Our target is FliS, the flagellar secretion chaperone from Epsilonproteobacteria.

Here is its sequence: MTSNLAYNTYAQNNIGVESPEKLIQMMYEGILRFNMQAKRSMNENDIERRTYWINRSSAVISELINVLDYNQGDVSHYLAGLYTYQLRLLVEANLHNDSTKLDEINQVFKGLLEAWKESTNVASQA

And here is the minibinder we start with: MISALVLLVFLAFFLIKLFGKDPKKNKKLKKRVKRRAARGDEEAILDDLADFVEESNAPDWYKKRVRERRRKRKRR

Folding the sequences together gives this model.
């Protein structure tokens, strides 16, 4: 079973024509999956794989920061700060082999994913 | 249609969770944010968050970012 499903989806959408809203959703989903793989690697005491998955997660979060439209007002700037804070937690998780930091990060991104899906899918509720 | 207001309220609750120090103050702020959101008052929510972030556990660079954005928003 390949662990590349989330990455392949992410890479495909960076090249494809999926909506920007769907791209952001897939990036959030990728972060969640990469952090879960990092946590598994911590449980297996596999430092190299832990670092690999954390670097993958960090790259997606950095891309989220880069694609923000800062012309939408202060919400975008606050969100960039939130993303930057998550990057700090990823560094701490890797430096100290601290899976509680990965849990904190995923609680945030699960909440953001849920809010994002509601923001982009409101018509199905009406 | 989903409004930026709904996303702002959701973001506010996560900022409070991340950087909040005092559960009683956090609960009062969440309640005030909900009330202001019901009125559509995005600017008041942003001002509440700026005040919150300044007194919170947020790092200095984030406090500076929020402070600069508030100043820019107030000027234009």

Every structure and outcome we discuss comes from computer prediction, and none has been measured in a laboratory.

## Mutant 1: L18V

We begin in the binder's first helix, where L18, which just grazes the target's V108, becomes valine. Relative to the starting sequence, L18V seems to leave predicted complex formation unaffected. The shorter side chain has no lasting contact with FliS, which suggests that the leucine's light touch contributes little. The starting sequence remains our working design, the one we build on until something beats it.

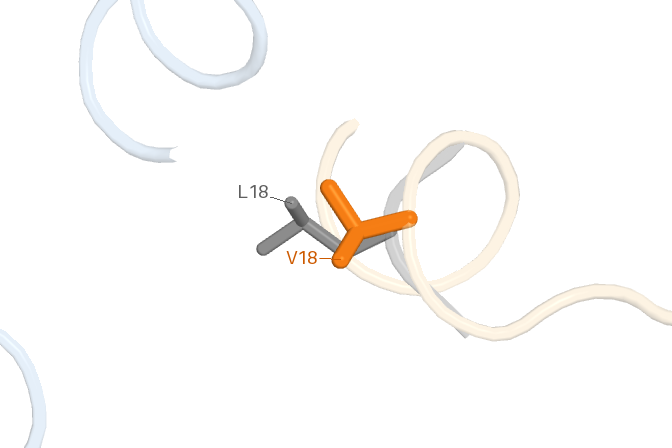
L18V, with the old binder laid onto the new pose, the old side chain gray and the new one orange; target residues, blue in other close-ups, are too distant to be drawn. Only one of the repeated predictions is pictured each time, with dashes for its possible hydrogen bonds; the discussion ignores those that don't recur across predictions.

## Mutant 2: L11F

In the same helix, L11 nestles against the target's V75, Y78 and L79, and we swap it for phenylalanine. The prediction for L11F: a worse binder. The mutant has no reliable placement on FliS, so we cannot read its contacts. Both residues are hydrophobic, so the likely trouble is shape, with a broad, rigid ring fitting poorly where leucine sits.

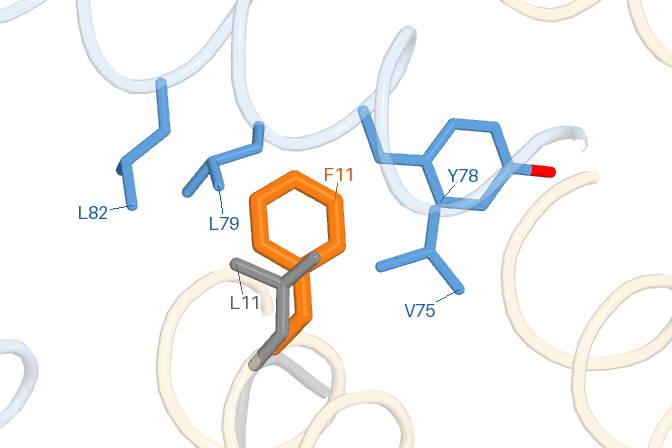
L11F, overlaid on the earlier pose, with target residues V75, Y78, L79 and L82.

## Mutant 3: A50I

Over in the binder's third helix, A50 brushes the target's Y78, and here it grows into isoleucine. Looking at A50I, the computed binding verdict is unfavorable. No convincing bound arrangement emerges. A larger side chain helps only if it has space to fill, and there may be little here.

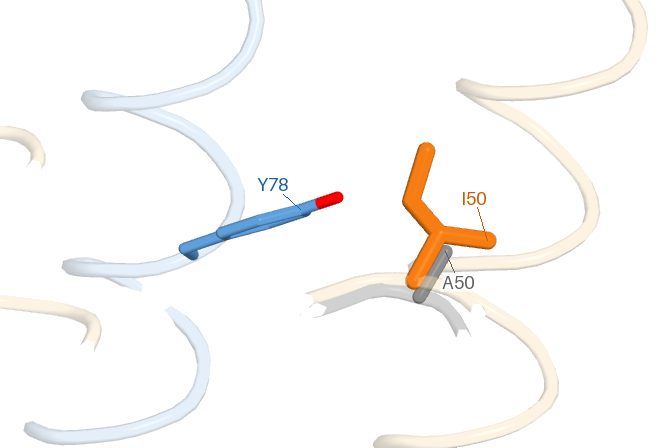
A50I, superimposed on the earlier pose beside the target's Y78.

## Mutant 4: L11F+L18I

Now we pair two mutations in the first helix, replacing the leucine that rests on the target's V75, Y78 and L79 and the one that skims V108. Relative to the working design, L11F+L18I is predicted to disfavor complex formation. The binder's position becomes uncertain. L11F does harm alone and could explain this, while L18I evidently fails to rescue it.

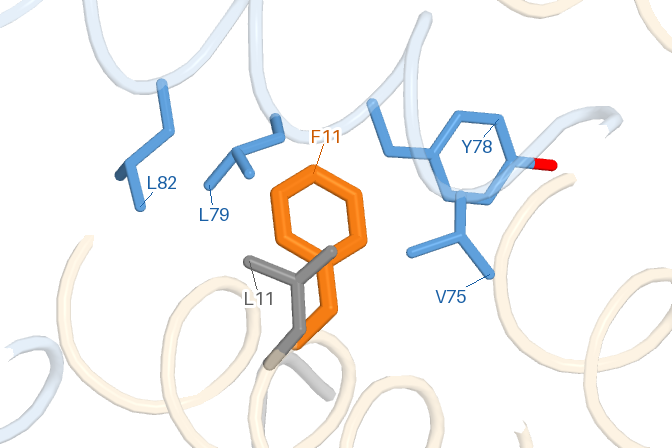
The L11F half of the pair, laid onto the earlier pose among target residues V75, Y78, L79 and L82.

## Mutant 5: L18S+F19E

Next, two hydrophobic neighbors in the first helix turn polar. L18 lightly touches the target's V108, and F19 has no regular partner on FliS. L18S+F19E: a worse binder, by prediction. We get no dependable pose, and the loss of so little direct contact hardly explains that. Perhaps F19 supports the binder's own fold, but we cannot separate the two mutations.

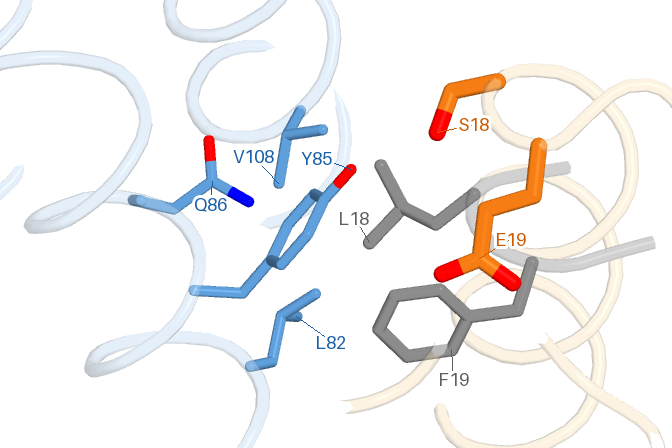
L18S+F19E, overlaid on the earlier pose, with target residues L82, Y85, Q86 and V108.

## Mutant 6: R65S

Let's move to the binder's fourth helix, where R65 hydrogen-bonds to the backbone of the target's H77, and shorten it to serine. For R65S, the predicted binding verdict is neutral. Serine makes no persistent contact with FliS, so that hydrogen bond appears dispensable. A tie leaves the working design as it is.

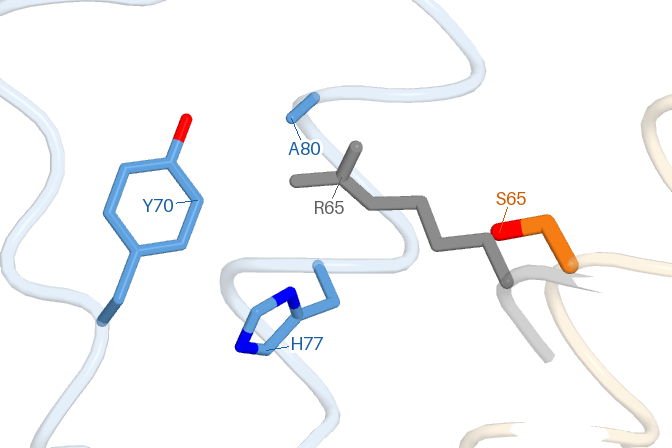
R65S, with the target's Y70, H77 and A80.

## Mutant 7: Y62S

One turn away, Y62 also gets a serine. The tyrosine hydrogen-bonds to the backbone of the target's Y78 and lies against G81. Compared with the working design, Y62S seems to disfavor the modelled complex. No clear docking position remains. Glycine leaves an open patch on a helix that a ring can cover, and serine is probably too short either to cover it or to reach the backbone.

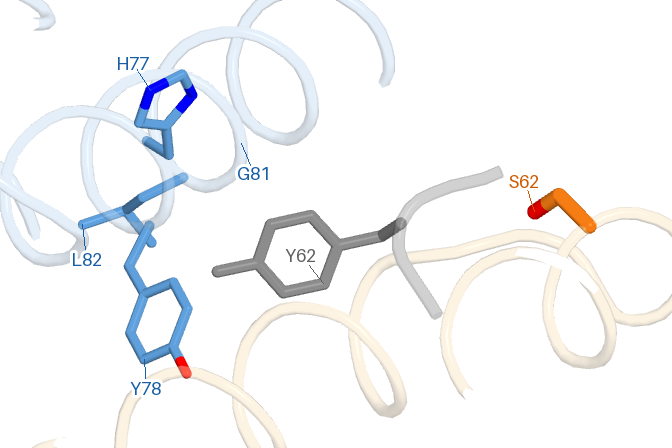
Y62S, placed on the earlier pose, with target residues H77, Y78, G81 and L82.

## Mutant 8: R69Q

Farther along the fourth helix, R69 forms a salt bridge with the target's D74, and both hydrogen-bonds to and leans on H77. We make it glutamine. The forecast for R69Q: a worse binder. Its pose is unresolved. Glutamine can still form hydrogen bonds, so the missing charge, the shorter reach, or both are plausible causes.

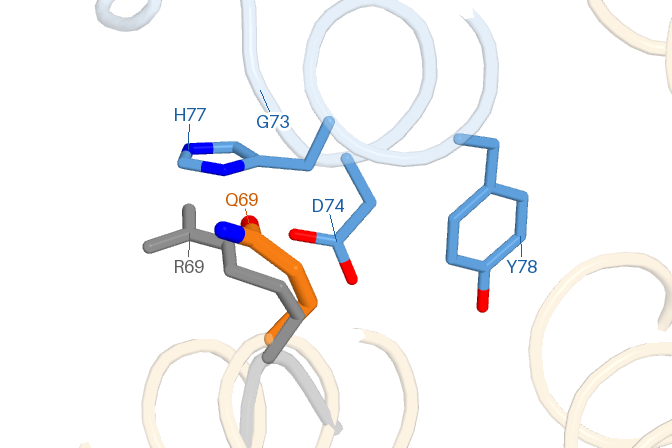
R69Q, overlaid on the earlier pose near the target's G73, D74, H77 and Y78.

## Mutant 9: L46V+R73A

Here we trim two binder residues. L46, in the third helix, sits against the target's D74 and Y78, while R73, in the fourth, forms a salt bridge with D74. Looking at L46V+R73A, the expected effect on binding is unfavorable. The mutant cannot be placed with confidence. Lost packing or lost charge pairing could each be responsible.

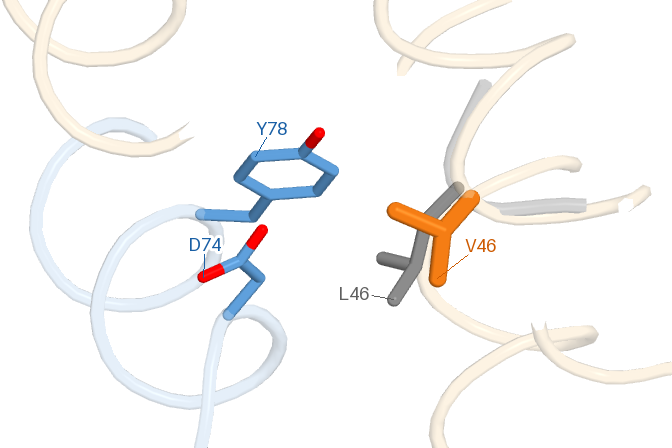
L46V from this pair, superimposed on the earlier pose with the target's D74 and Y78.

## Mutant 10: R73K

What if we change R73 alone, offering the target's D74 a lysine as its salt-bridge partner? Relative to the working design, R73K is predicted to disfavor complex formation. Again there is no trustworthy pose. Positive charge alone is apparently insufficient, and arginine's extra length and flat, hydrogen-bonding tip may be what this spot needs.

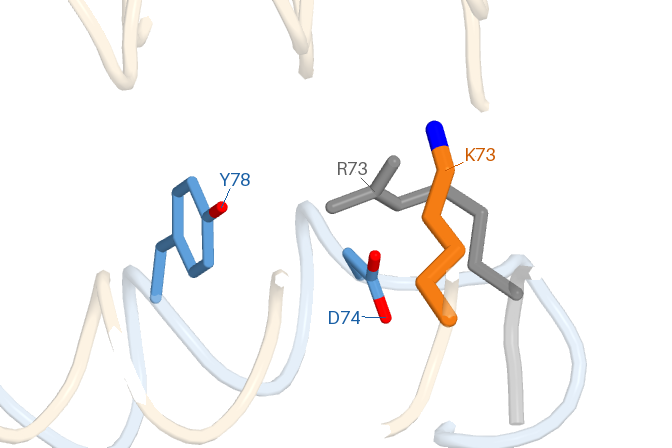
R73K, with target residues D74 and Y78.

## Mutant 11: R65I

We return to the binder's R65, with its hydrogen bond to the target's H77 backbone, and try isoleucine. R65I: no real change in predicted binding. Isoleucine only grazes the target's Y78 and G81, while elsewhere the binder's I2 settles against the target's P20. These contacts seem to add little overall, and we keep the arginine.

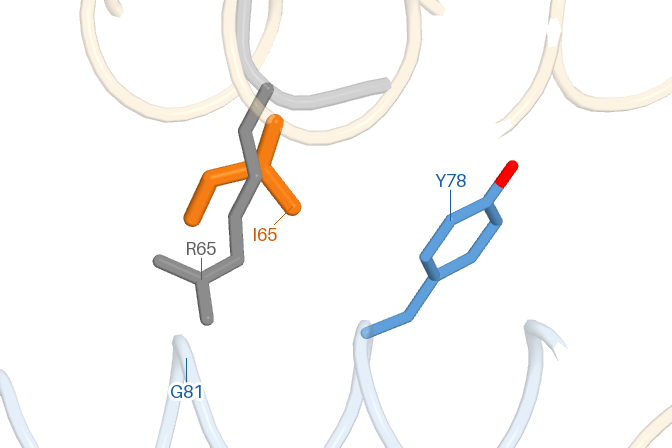
R65I, with the old binder laid onto the new pose, beside the target's Y78 and G81.

## Mutant 12: L18R

Back in the first helix, L18, in glancing contact with the target's V108, becomes arginine. For L18R, the computed binding verdict is strongly favorable. Yet the arginine only brushes the target's Q107 and V108. The binder's I2 also meets the target's P20, but it does that with R65I too, without benefit. A long, charged side chain may suit this edge of the interface, though the contacts don't explain so large a gain. L18R joins the working design.

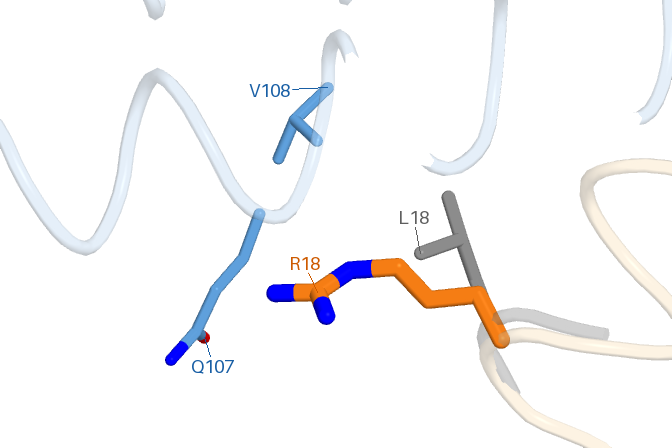
L18R, with the old binder laid onto the new pose, near target residues Q107 and V108.

## Mutant 13: W61Y

In our updated working design, W61 of the fourth helix lies across the target's G81 and Y85. We exchange it for tyrosine. W61Y seems to leave predicted complex formation about where it is. Tyrosine keeps the contact with Y85 and gives up G81, so a smaller aromatic ring is probably enough. With nothing gained, tryptophan stays.

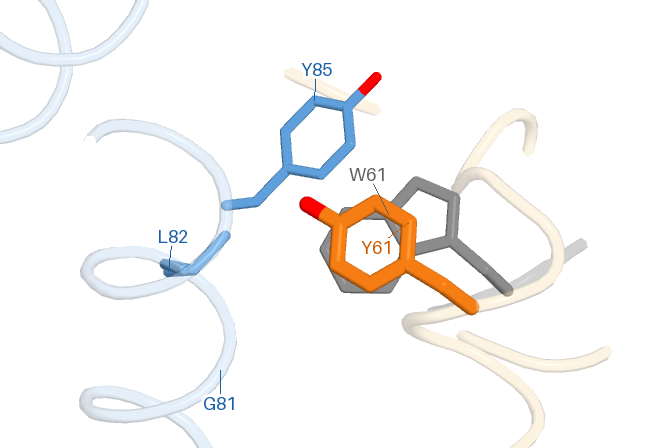
W61Y, with the target's G81, L82 and Y85.

## Mutant 14: L11Q+K34I

Now L11, seated on the target's V75, Y78 and L79, becomes glutamine, and K34, a second-helix residue with no consistent target contact, becomes isoleucine. The prediction for L11Q+K34I: a much worse binder. No well-defined complex emerges. Putting a polar amide into a hydrophobic patch is the likelier cause, although K34I may contribute.

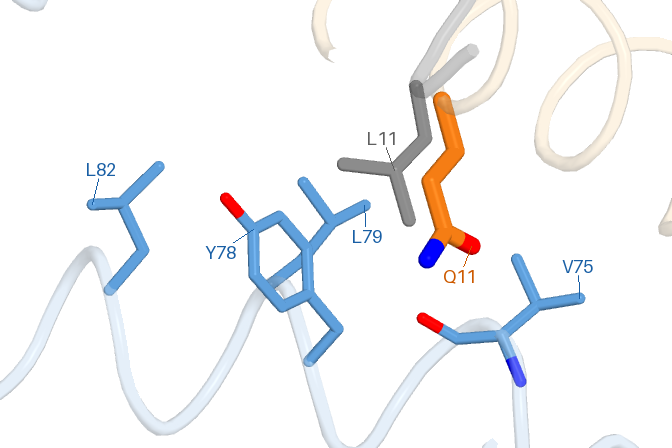
L11Q from this pair, among target residues V75, Y78, L79 and L82.

## Mutant 15: F14N+V66A

In the first helix, F14 presses against the target's L82, V108, G111 and L112, and in the fourth, V66 rests on the target's Y78. They become asparagine and alanine. Looking at F14N+V66A, the modelled binding verdict is strongly unfavorable. The binder has no settled position. Both mutations strip nonpolar surface from the interface, which probably accounts for the drop, but we cannot divide the blame.

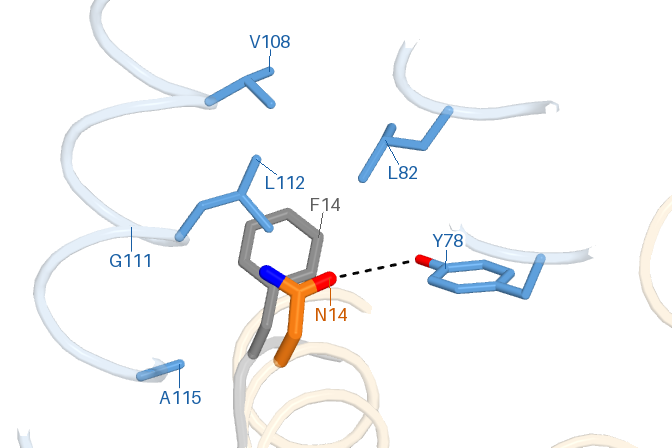
F14N from this pair, with the target's Y78, L82, V108, G111, L112 and A115.

## Mutant 16: L49F

The third helix's L49 makes no sustained contact with FliS, and we enlarge it to phenylalanine. Relative to the working design, L49F is predicted to disfavor complex formation sharply. The ring does reach the target's Y78, but the binder's L46 loses its contact with the target's D74. The added bulk may push neighboring residues out of place, so a new contact need not be a net gain.

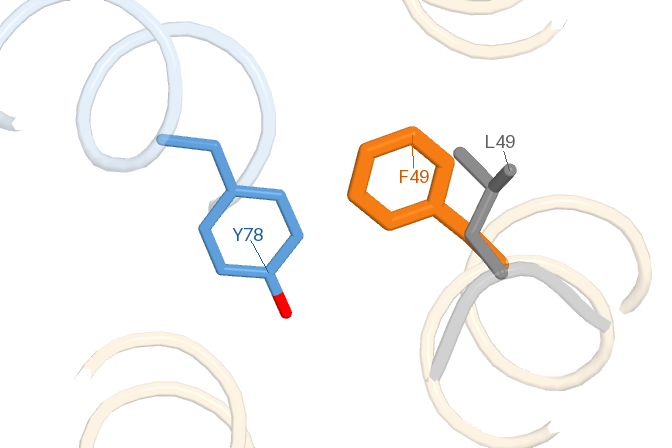
L49F, beside the target's Y78.

## Mutant 17: R65L

In the working design, R65 hydrogen-bonds to the target's H77 backbone and also rests on G81. This time it becomes leucine. R65L: a much better binder, by prediction. Leucine trades those contacts for packing against the target's Y78. Why would serine and isoleucine merely tie? Plausibly serine is too small, and isoleucine, branching closer to the backbone, meets the ring poorly. Those two lack L18R, however, so the comparison is imperfect. We carry R65L forward.

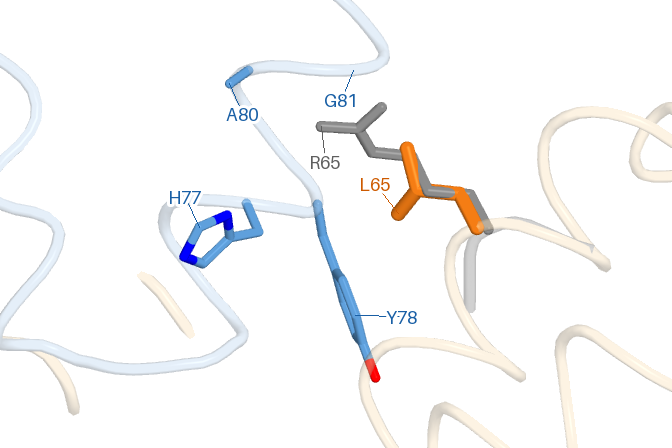
R65L, with target residues H77, Y78, A80 and G81.

## Mutant 18: V6L+L49I

Near the start of the first helix, V6 just reaches the target's A123, while L49 in the third still has no steady partner. We make them leucine and isoleucine. For V6L+L49I, the predicted binding verdict is favorable. L6 now lies against the target's W116, S119 and T120, and I49 against its Y78. Elsewhere, the binder's R69 gains packing with the target's D74, and the binder's F13 loses touch with the target's A115. Either mutation could be improving the fit, and both enter the working design.

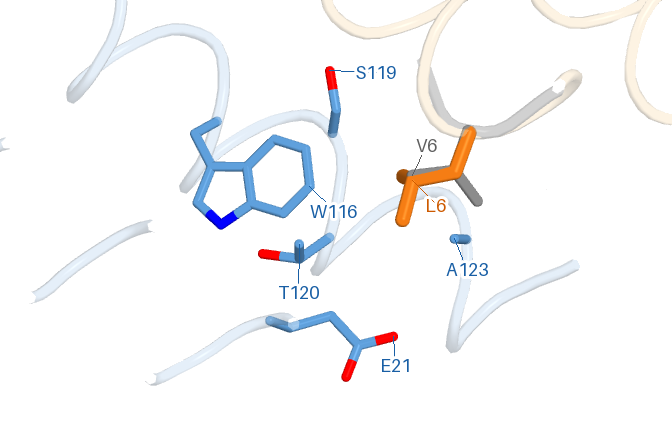
V6L from this pair, with the target's E21, W116, S119, T120 and A123.

## Mutant 19: I49F

The binder's I49, now resting on the target's Y78, becomes phenylalanine. Relative to the working design, I49F seems to strongly disfavor the modelled complex. Phenylalanine also lies against Y78, so the contacts alone don't explain the loss. Together with L49F, this suggests that the position accommodates an aliphatic side chain better than a bulky ring. We keep isoleucine.

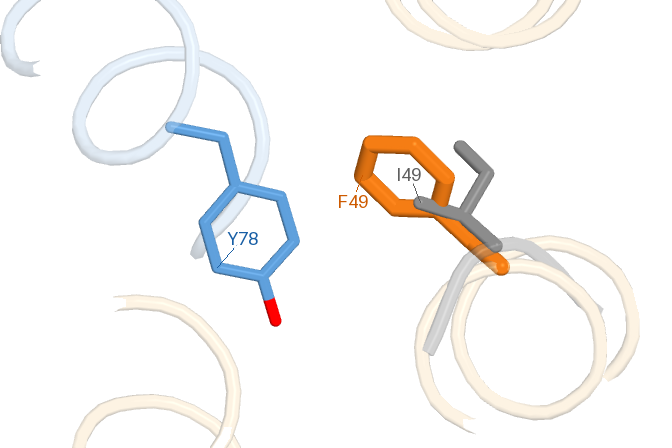
I49F, next to the target's Y78.

## What FliS wants from a binder

The best design of the series carries V6L+L18R+L49I+R65L. It is predicted to bind far better than the start, with a confidently modelled interface.

Here is its sequence: MISALLLLVFLAFFLIKRFGKDPKKNKKLKKRVKRRAARGDEEAILDDIADFVEESNAPDWYKKLVRERRRKRKRR

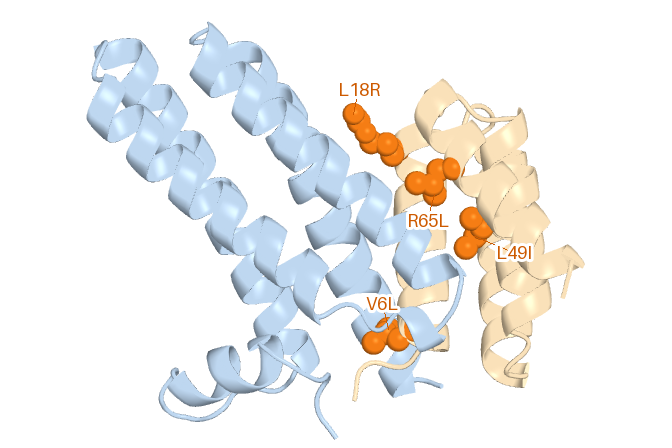
The whole final complex, with FliS pale blue, the binder pale orange, and side chains that differ from the start as orange spheres.

So what do the predictions favor? First, a hydrophobic face on the binder's first helix. L11 fits against the target's V75, Y78 and L79, with L7, L8 and F10 packing alongside and F14 reaching the target's L82, V108 and L112. L6 extends that face to the target's W116, although the evidence at 6 and 14 comes from paired mutations. At the edge, arginine is preferred at 18, for unclear reasons.

Second, they favor close packing around the target's Y78, supplied by the binder's I49, L65 and V66, with Y62 adding a ring and a hydrogen bond. Nearby, binder position 61 accepts tryptophan or tyrosine. Third, they favor arginines at binder positions 69 and 73, paired with the target's D74.

Finally, the predictions steer us away from phenylalanine at binder positions 11 and 49, isoleucine at 50, serine at 62, glutamine at 69, even lysine at 73, and probably polar residues at 11 and 14. Around the target's Y78, they favor nonpolar side chains whose size and shape match the space available.